The target was an archaeal DUF5615 domain-containing protein, and the sequence used may cover just one domain of it. The site combined a helix, a neighbouring strand and a small patch farther along the chain. The binder was a nanobody (VHH).

Target sequence: MGKDEFFSEVVLDEDVPIQIGYKLEGRDIEILSHESSASDKEVLSFAVESEAPLLTKDEDFRERNEEFEHFGILIDNQMHLRDWNLVADTIEKILENIPKEDLRDNVWRVSDYYGVF

Starting nanobody: QVQLVESGGSLVQPGGSLRLSCAASGRTSSIVAMGWFRQAPGKEREFVAAIDWDGGDTNYADSAKGRFTLSRDNTKNTVYLQMNSLKPDDTAVYYCAALVKLRRGSGYILKDYWGQGTQVTVSS

The two are predicted to dock like this:
């Protein structure tokens, strides 16, 4: 499997704890974000322009999945209450184990993958 | 650019304590987080601790929790890692890393900058 088969980047919605980004950068995953106070549509458009999946706490992005093509939406609405080491490890494993073509245009509940890989 | 200078690595006995420091210089106004990773011979680099630059929130790897304390000096762009109850398994090169915002279109990327590392050895 080549590295073009899997994402090594992710867009963080502004509500995602920055320390999750810090941990992912330590694992060679590029972190992008939109400027503060952006609407959900602007954030998703940025992720699509960046050809990257979106990580968010906001369940409202499920509605955007039906409206737009995208590179995957990863959601955990309780993310900041969790062990951030566990969250970062799980995001890395999702990106490493789910190819781009399977990740895109789907919504993924991050908490379904804790301990799975 | 941002430059990071670590200091404080040393040889210590098990159960001992050590304080690492990392000073950031250069374009430090865009730093959003700083902290520490470590790498033992033959192992992958692993997260140790980080502190958010804005709110001061800290986070620790499980192996560090309860024994290590990360703090910062807001006026000097410096972070400190106080390491207590050191074990042989803590032997590693400790790297300071800073996360910096860089503009990219309508958003930004987070780019990491790394120090040269400082050796910590815990041995009888």
């Amino acid at each position: 499997m080549g590295k073009d088969e899997f994402f090594s980047e992710v867009v963080l919605d502004e509500d995602v704890p920055i320390q999750i980004g810090y941990k992912l950068e330590g694992r060679d995953i590029e972190i992008l974000s939109h400027e503060s106070s952006a609407s959900d549509k602007e954030v998703l458009s940025f992720a699509v322009e960046s050809e990257a999946p979106l990580l968010t706490k906001d369940e409202d992005f499920r509605e955007r999945n039906e409206e737009f093509e995208h590179f995957g939406i990863l959601i955990d609405n309780q993310m900041h209450l969790r062990d951030w080491n566990l969250v970062a490890d799980t995001i890395e494993k999702i990106l490493e184990n789910i190819p781009k073509e399977d990740l895109r245009d789907n919504v993924w509940r991050v908490s379904d993958y804790y301990g799975v890989f | 650019q941002v430059q990071l200078v670590e200091s404080g690595g040393s040889l210590v006995q098990p159960g001992g304590s050590l304080r690492l420091s990392c000073a950031a210089s250069g374009r430090t106004s865009s730093i959003v987080a700083m902290g520490w990773f470590r790498q033992a011979p033959g192992k992958e680099r692993e997260f140790v601790a980080a502190i958010d630059w804005d709110g001061g929130d800290t986070n620790y790897a499980d192996s560090a929790k309860g024994r290590f304390t990360l703090s910062r000096d807001n006026t000097k762009n410096t972070v400190y890692l106080q390491m207590n109850s050191l074990k042989p398994d803590d032997t590693a090169v400790y790297y300071c890393a800073a996360l910096v915002k860089l503009r990219r279109g309508s958003g930004y990327i987070l780019k990491d900058y790394w120090g040269q590392g400082t050796q910590v050895t815990v041995s009888s």

Numbering ran sequentially along each chain, rather than by an antibody scheme. At the start, binder A33, F37, F47, A50, A97 and L99 surrounded Y22 on the target helix, while CDR3 paired backbone to backbone with target I31, S33 and E35. All structures and effects on binding were computed estimates, plausible but never measured.

## Variant 1

The changes were T58I + I109L + L110I. Binder T58 in CDR2 grazed target Q19. In CDR3, I109 rested on target L32, and L110 held target I31 through packing and a backbone hydrogen bond.

Predicted binding strength seemed higher than for the starting design, and this variant became the baseline. L109 reached target E30 as well as L32, I110 added L32, and I58 stayed peripheral. Broader packing along the strand may have helped, although neighbouring contacts also shifted and no change was isolated.

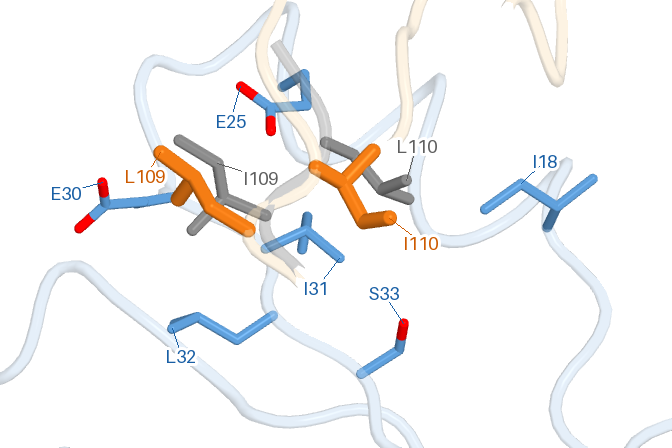
L110I and I109L beside target I18, E25 and E30 to S33, with old side chains gray, new ones orange and target residues blue. Only one of the repeated predictions is pictured each time, with dashes for its possible hydrogen bonds; some don't hold up in repeat predictions, and the text doesn't count them.

## Variant 2

Y108L + L109F + I110Q altered the same CDR3 stretch. Binder Y108 and I110 had made backbone hydrogen bonds to target S33 and I31, while L109 lay against target E30 and L32.

For this binder, the changes were predicted to hinder binding greatly, and were dropped. No reliable pose emerged. Replacing consecutive side chains may have unsettled the strand pairing.

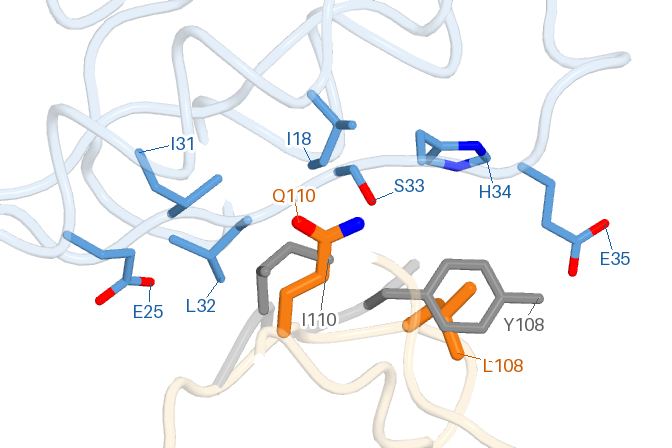
I110Q and Y108L laid onto the earlier pose, near target I18, E25 and I31 to E35.

## Variant 3

Next came S106R + D112L in CDR3. Binder S106 had hydrogen-bonded to target H34, and D112 had sat against target E25, another negative charge.

The modelled effect on binding was an improvement, and both changes were kept. R106 formed a salt bridge with target E49, a hydrogen bond to S45 and a backbone bond with E35. L112 lay against target Y22 and E25. Arginine's reach, the exchange of charge repulsion for nonpolar packing, or both could have been responsible.

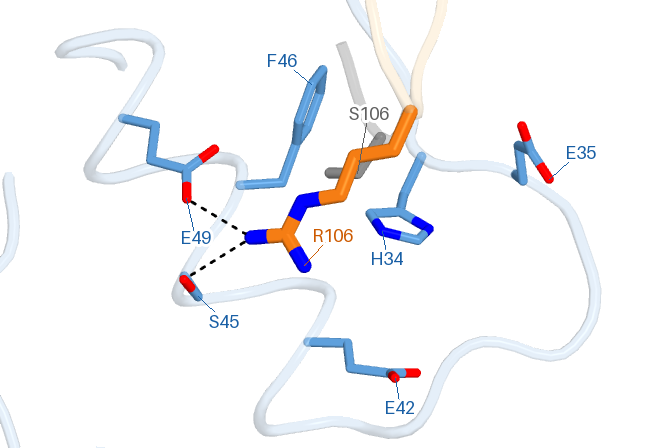
S106R with target H34, E35, S45, F46 and E49.

## Variant 4

L109I restored the starting residue where binder L109 had been leaning on target E30.

Computed binding strength seemed far lower than for the baseline, so leucine stayed. The complex could not be placed with confidence. Isoleucine branches closer to the backbone, but the starting design had accommodated it, so any penalty presumably depended on the other changes made since.

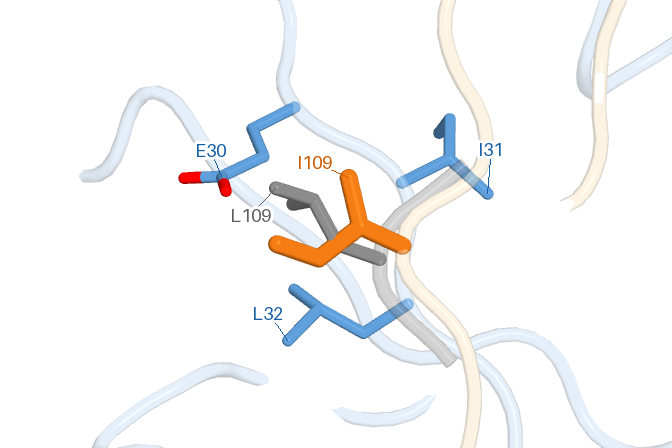
L109I beside target E30, I31 and L32.

## Variant 5

N59R + R106K spanned CDR2 and CDR3. Binder N59 had touched target Q19 and hydrogen-bonded to K23, while binder R106 engaged target H34, E35, S45 and E49.

The pair was predicted to hinder binding severely and was discarded. There was no trustworthy pose to inspect. Arginine near target K23 might have been repelled, and lysine might not have reproduced arginine's hydrogen bonds at 106.

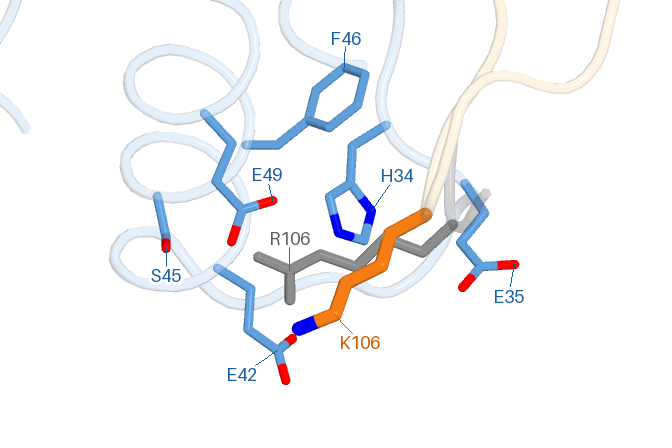
R106K with target H34, E35, S45, F46 and E49.

## Variant 6

I110Y replaced a CDR3 residue that packed against target I31 and paired with its backbone.

Judged against the baseline, the predicted effect on binding was a large improvement, and Y110 was carried forward. It kept the backbone bond, spread across target I18, I31, L32 and S33, and hydrogen-bonded to S33. The ring probably filled the space between helix and strand, with its hydroxyl offering a polar anchor. Binder R106 lost its salt bridge to target E49, suggesting that bridge was dispensable.

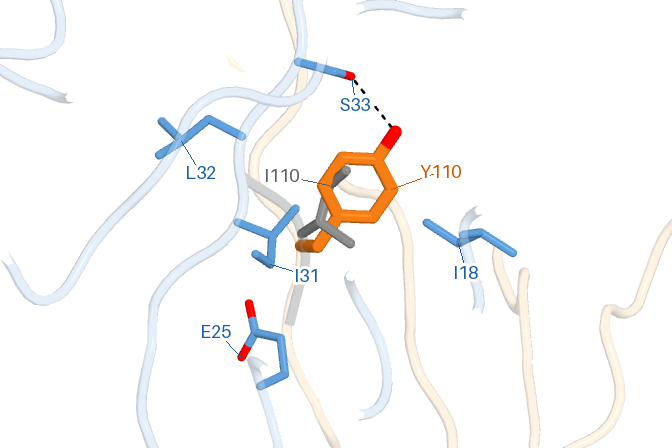
I110Y among target I18, E25, I31, L32 and S33.

## Variant 7

L99A shortened a CDR3 side chain that spanned I18, Y22 and E25 on the target helix.

Modelled binding strength seemed much lower than for the baseline, and L99 was retained. Alanine reached only target Y22, and the backbone bonds from binder G35 and A50 to the helix disappeared. Removing leucine probably left a gap that loosened its surroundings.

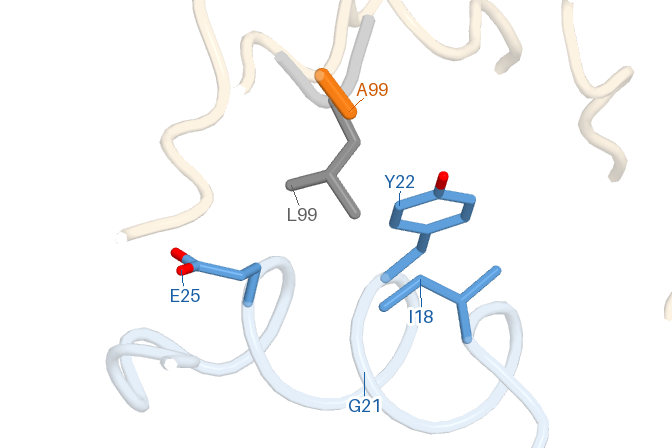
L99A facing target I18, G21, Y22 and E25.

## Variant 8

L99W put a large aromatic residue in place of the same leucine, against target I18, Y22 and E25.

For this binder, L99W was expected to hinder binding greatly, and it was rejected. Tryptophan kept target Y22 and E25 but missed I18, while binder G35, F37 and A50 lost helix contacts. Its rigid ring likely fitted poorly, suggesting that shape mattered as well as hydrophobicity.

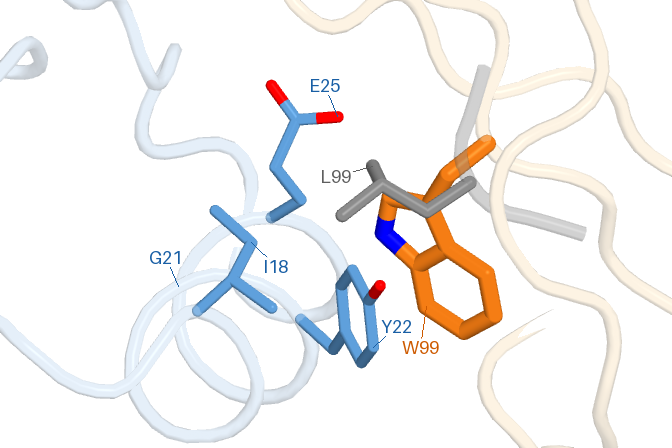
L99W facing target I18, G21, Y22 and E25.

## Variant 9

A33I + A50K + R106S involved all three CDRs. Binder A33 and A50 had flanked target Y22, with A50 also backbone-bonded to target Q19. Binder R106 had paired with the backbone of target E35.

The computed effect on binding was a large reduction, leaving the baseline unchanged. The pose was uncertain. Earlier designs had tolerated S106, so crowding around target Y22 seemed the likelier cause.

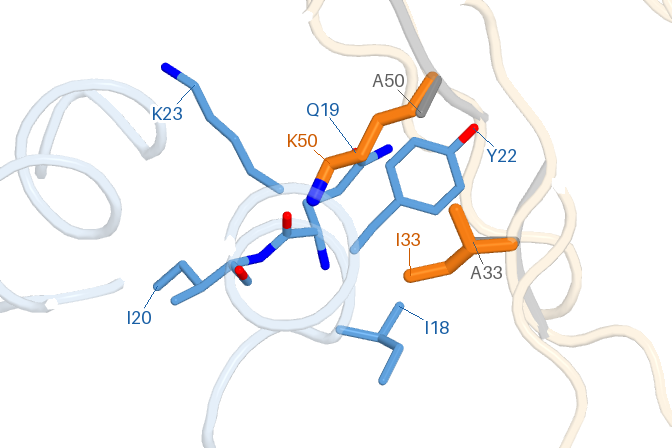
A50K and A33I laid onto the earlier pose, near target I18, Q19, Y22 and K23.

## Variant 10

Y110N + K111E changed adjacent CDR3 residues. Binder Y110 had bridged target I18 and the strand, while K111 only brushed target E25.

Predicted binding strength seemed lower than for the baseline, and neither change was kept. N110 preserved hydrogen bonds to target I31 and S33 but lost the packing on I18, L32 and S33. E111 remained marginal. The missing ring, an added negative charge near target E25, or both could have accounted for the loss.

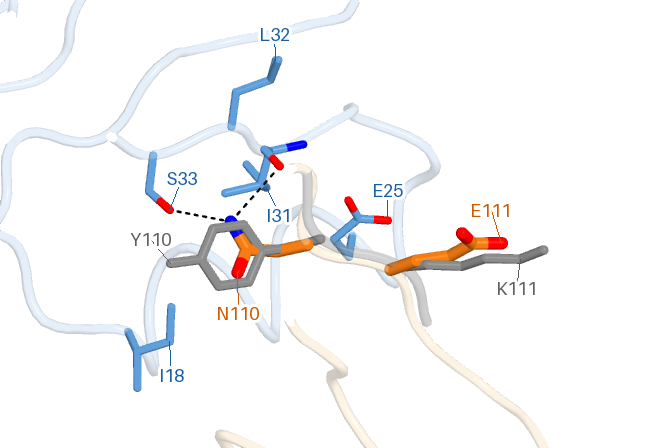
Y110N and K111E with target I18, E25, I31, L32 and S33.

## Variant 11

K111L changed only the CDR3 lysine that skimmed target E25.

It was predicted to hinder binding strongly, so K111 stayed. Leucine made similarly little contact. Elsewhere, binder D52 lost its packing on target I18, while binder N59 and R106 gained polar contacts. These shifts did not explain so large a drop.

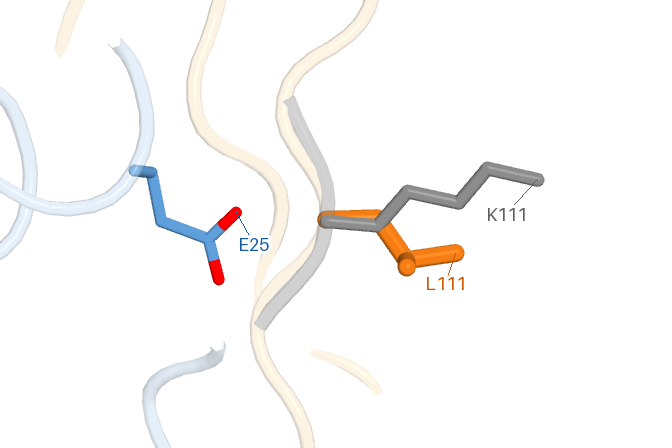
K111L beside target E25.

## Variant 12

L99V returned to the binder leucine lying across target I18, Y22 and E25.

The modelled effect on binding was a large reduction, and the baseline stood. Valine touched only target Y22, and binder A50, D52 and D57 lost contacts with target Q19 or I18. Like alanine and tryptophan, it missed I18, suggesting that leucine's particular length and shape seated the helix.

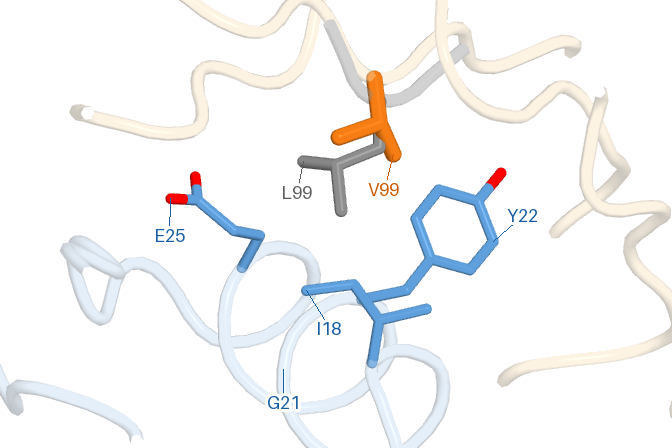
L99V facing target I18, G21, Y22 and E25.

## Variant 13

L109R introduced a positive charge where binder L109 rested on target E30 and L32.

Computed binding strength seemed about level with the baseline, which was retained. Arginine only grazed target E30 to L32 and formed no salt bridge there, although binder R106 regained its bridge to target E49. Leucine's packing therefore looked replaceable, and its loss alone was unlikely to explain the L109I result.

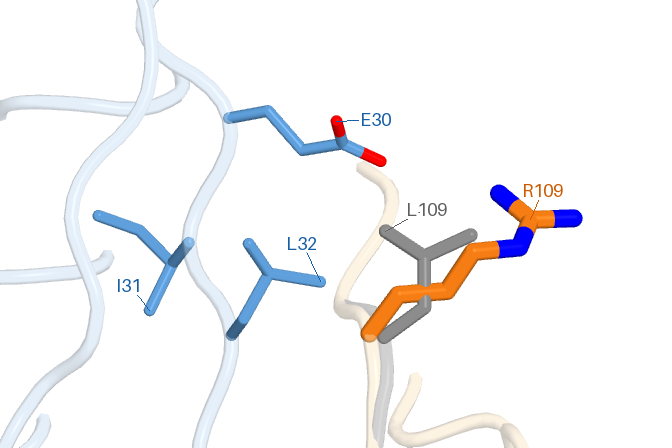
L109R beside target E30, I31 and L32.

## Variant 14

In G107Q + L112N, both in CDR3, the original glycine had lightly touched target S33 to E35 and F46, and the leucine had covered target Y22 and E25.

The pair was predicted to hinder binding and was set aside. Yet Q107 packed against target F46, and N112 added hydrogen bonds to target Y22 and E25. The cost of burying a polar amide, or of losing glycine's backbone freedom, may have outweighed those contacts.

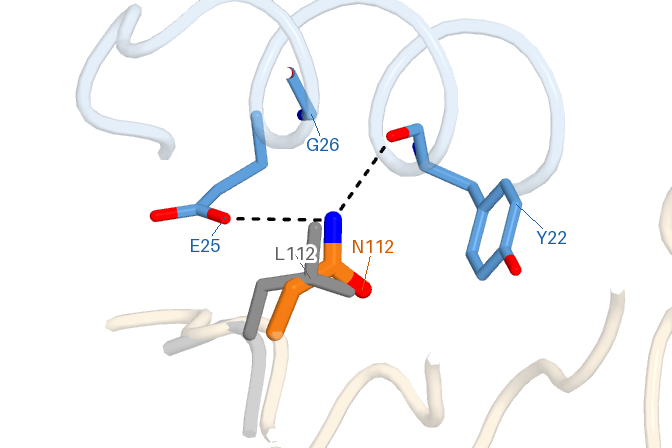
L112N with target Y22, E25 and G26.

## Variant 15

A33M + G35I + Y108V combined CDR1 and CDR3 changes. Binder A33 had packed against target Y22, and binder G35 had hydrogen-bonded to it through the backbone. Binder Y108 had paired with target S33 and rested on E35.

The expected effect on binding was a steep reduction, and the changes were dropped. No dependable pose was found. Larger CDR1 residues plausibly blocked the pocket for target Y22, though Y108V could also have contributed.

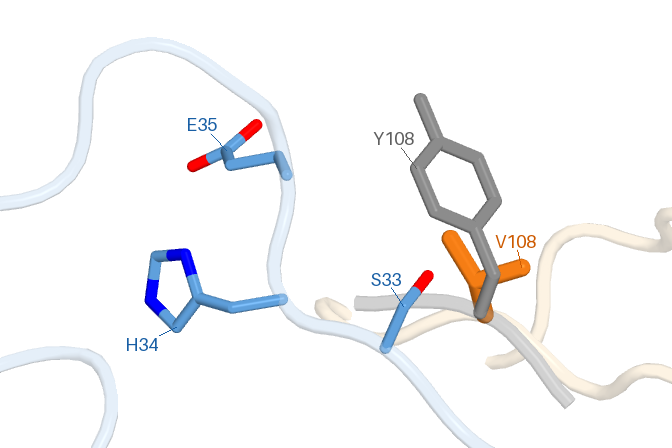
Y108V laid onto the earlier pose, beside target S33, H34 and E35.

## Variant 16

A33R + D57N + I58L altered CDR1 and CDR2. Binder A33 had bordered target Y22, D57 had packed against target W84 and backbone-bonded to Q19, and binder I58 had scarcely met Q19.

Predicted binding strength seemed far lower than for the baseline, and the variant was discarded. Its placement was unreliable. Crowding by arginine was a reasonable suspect, as every variant enlarging A33 lost a clear pose, but that position was never changed alone.

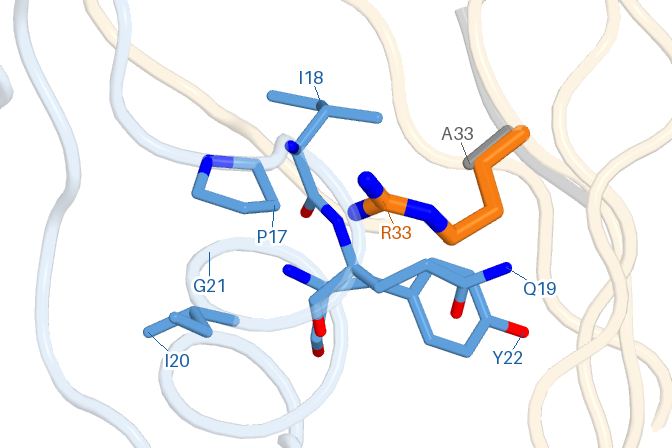
A33R laid onto the earlier pose, near target P17 to Y22.

## The resulting design and the target's preferences

The best design was variant 6, carrying T58I + S106R + I109L + L110Y + D112L relative to the start. Its predicted binding was far better than that of the starting nanobody.

Final sequence: QVQLVESGGSLVQPGGSLRLSCAASGRTSSIVAMGWFRQAPGKEREFVAAIDWDGGDINYADSAKGRFTLSRDNTKNTVYLQMNSLKPDDTAVYYCAALVKLRRGRGYLYKLYWGQGTQVTVSS

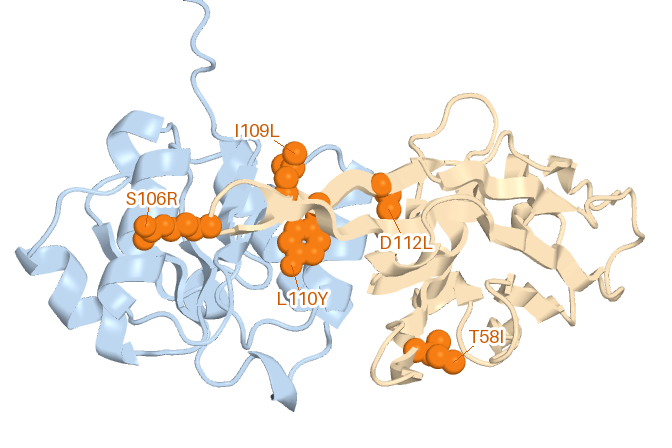
The whole final complex, with the target pale blue, the binder pale orange and side chains that differ from the start as orange spheres.

The predictions favored a binder that enclosed target Y22 while pairing its CDR3 backbone with target I31, S33 and E35. The clearest side-chain preferences were leucine at binder 99, spanning the helix, and tyrosine at 110, linking helix and strand. Lysine was preferred to leucine at 111 despite little contact, and 109 accepted leucine or arginine. Binder I58, R106 and L112 belonged to favorable combinations without being individually established.

Combined changes suggested, less firmly, keeping binder 33, 35 and 50 small beside F37 and F47, and retaining N59, Y108 and a nonpolar residue at 112. The predictions argued against shrinking or enlarging L99, returning isoleucine to 109 in the improved loop, crowding target Y22, and assuming that extra hydrogen bonds would make up for a lost hydrophobic side chain.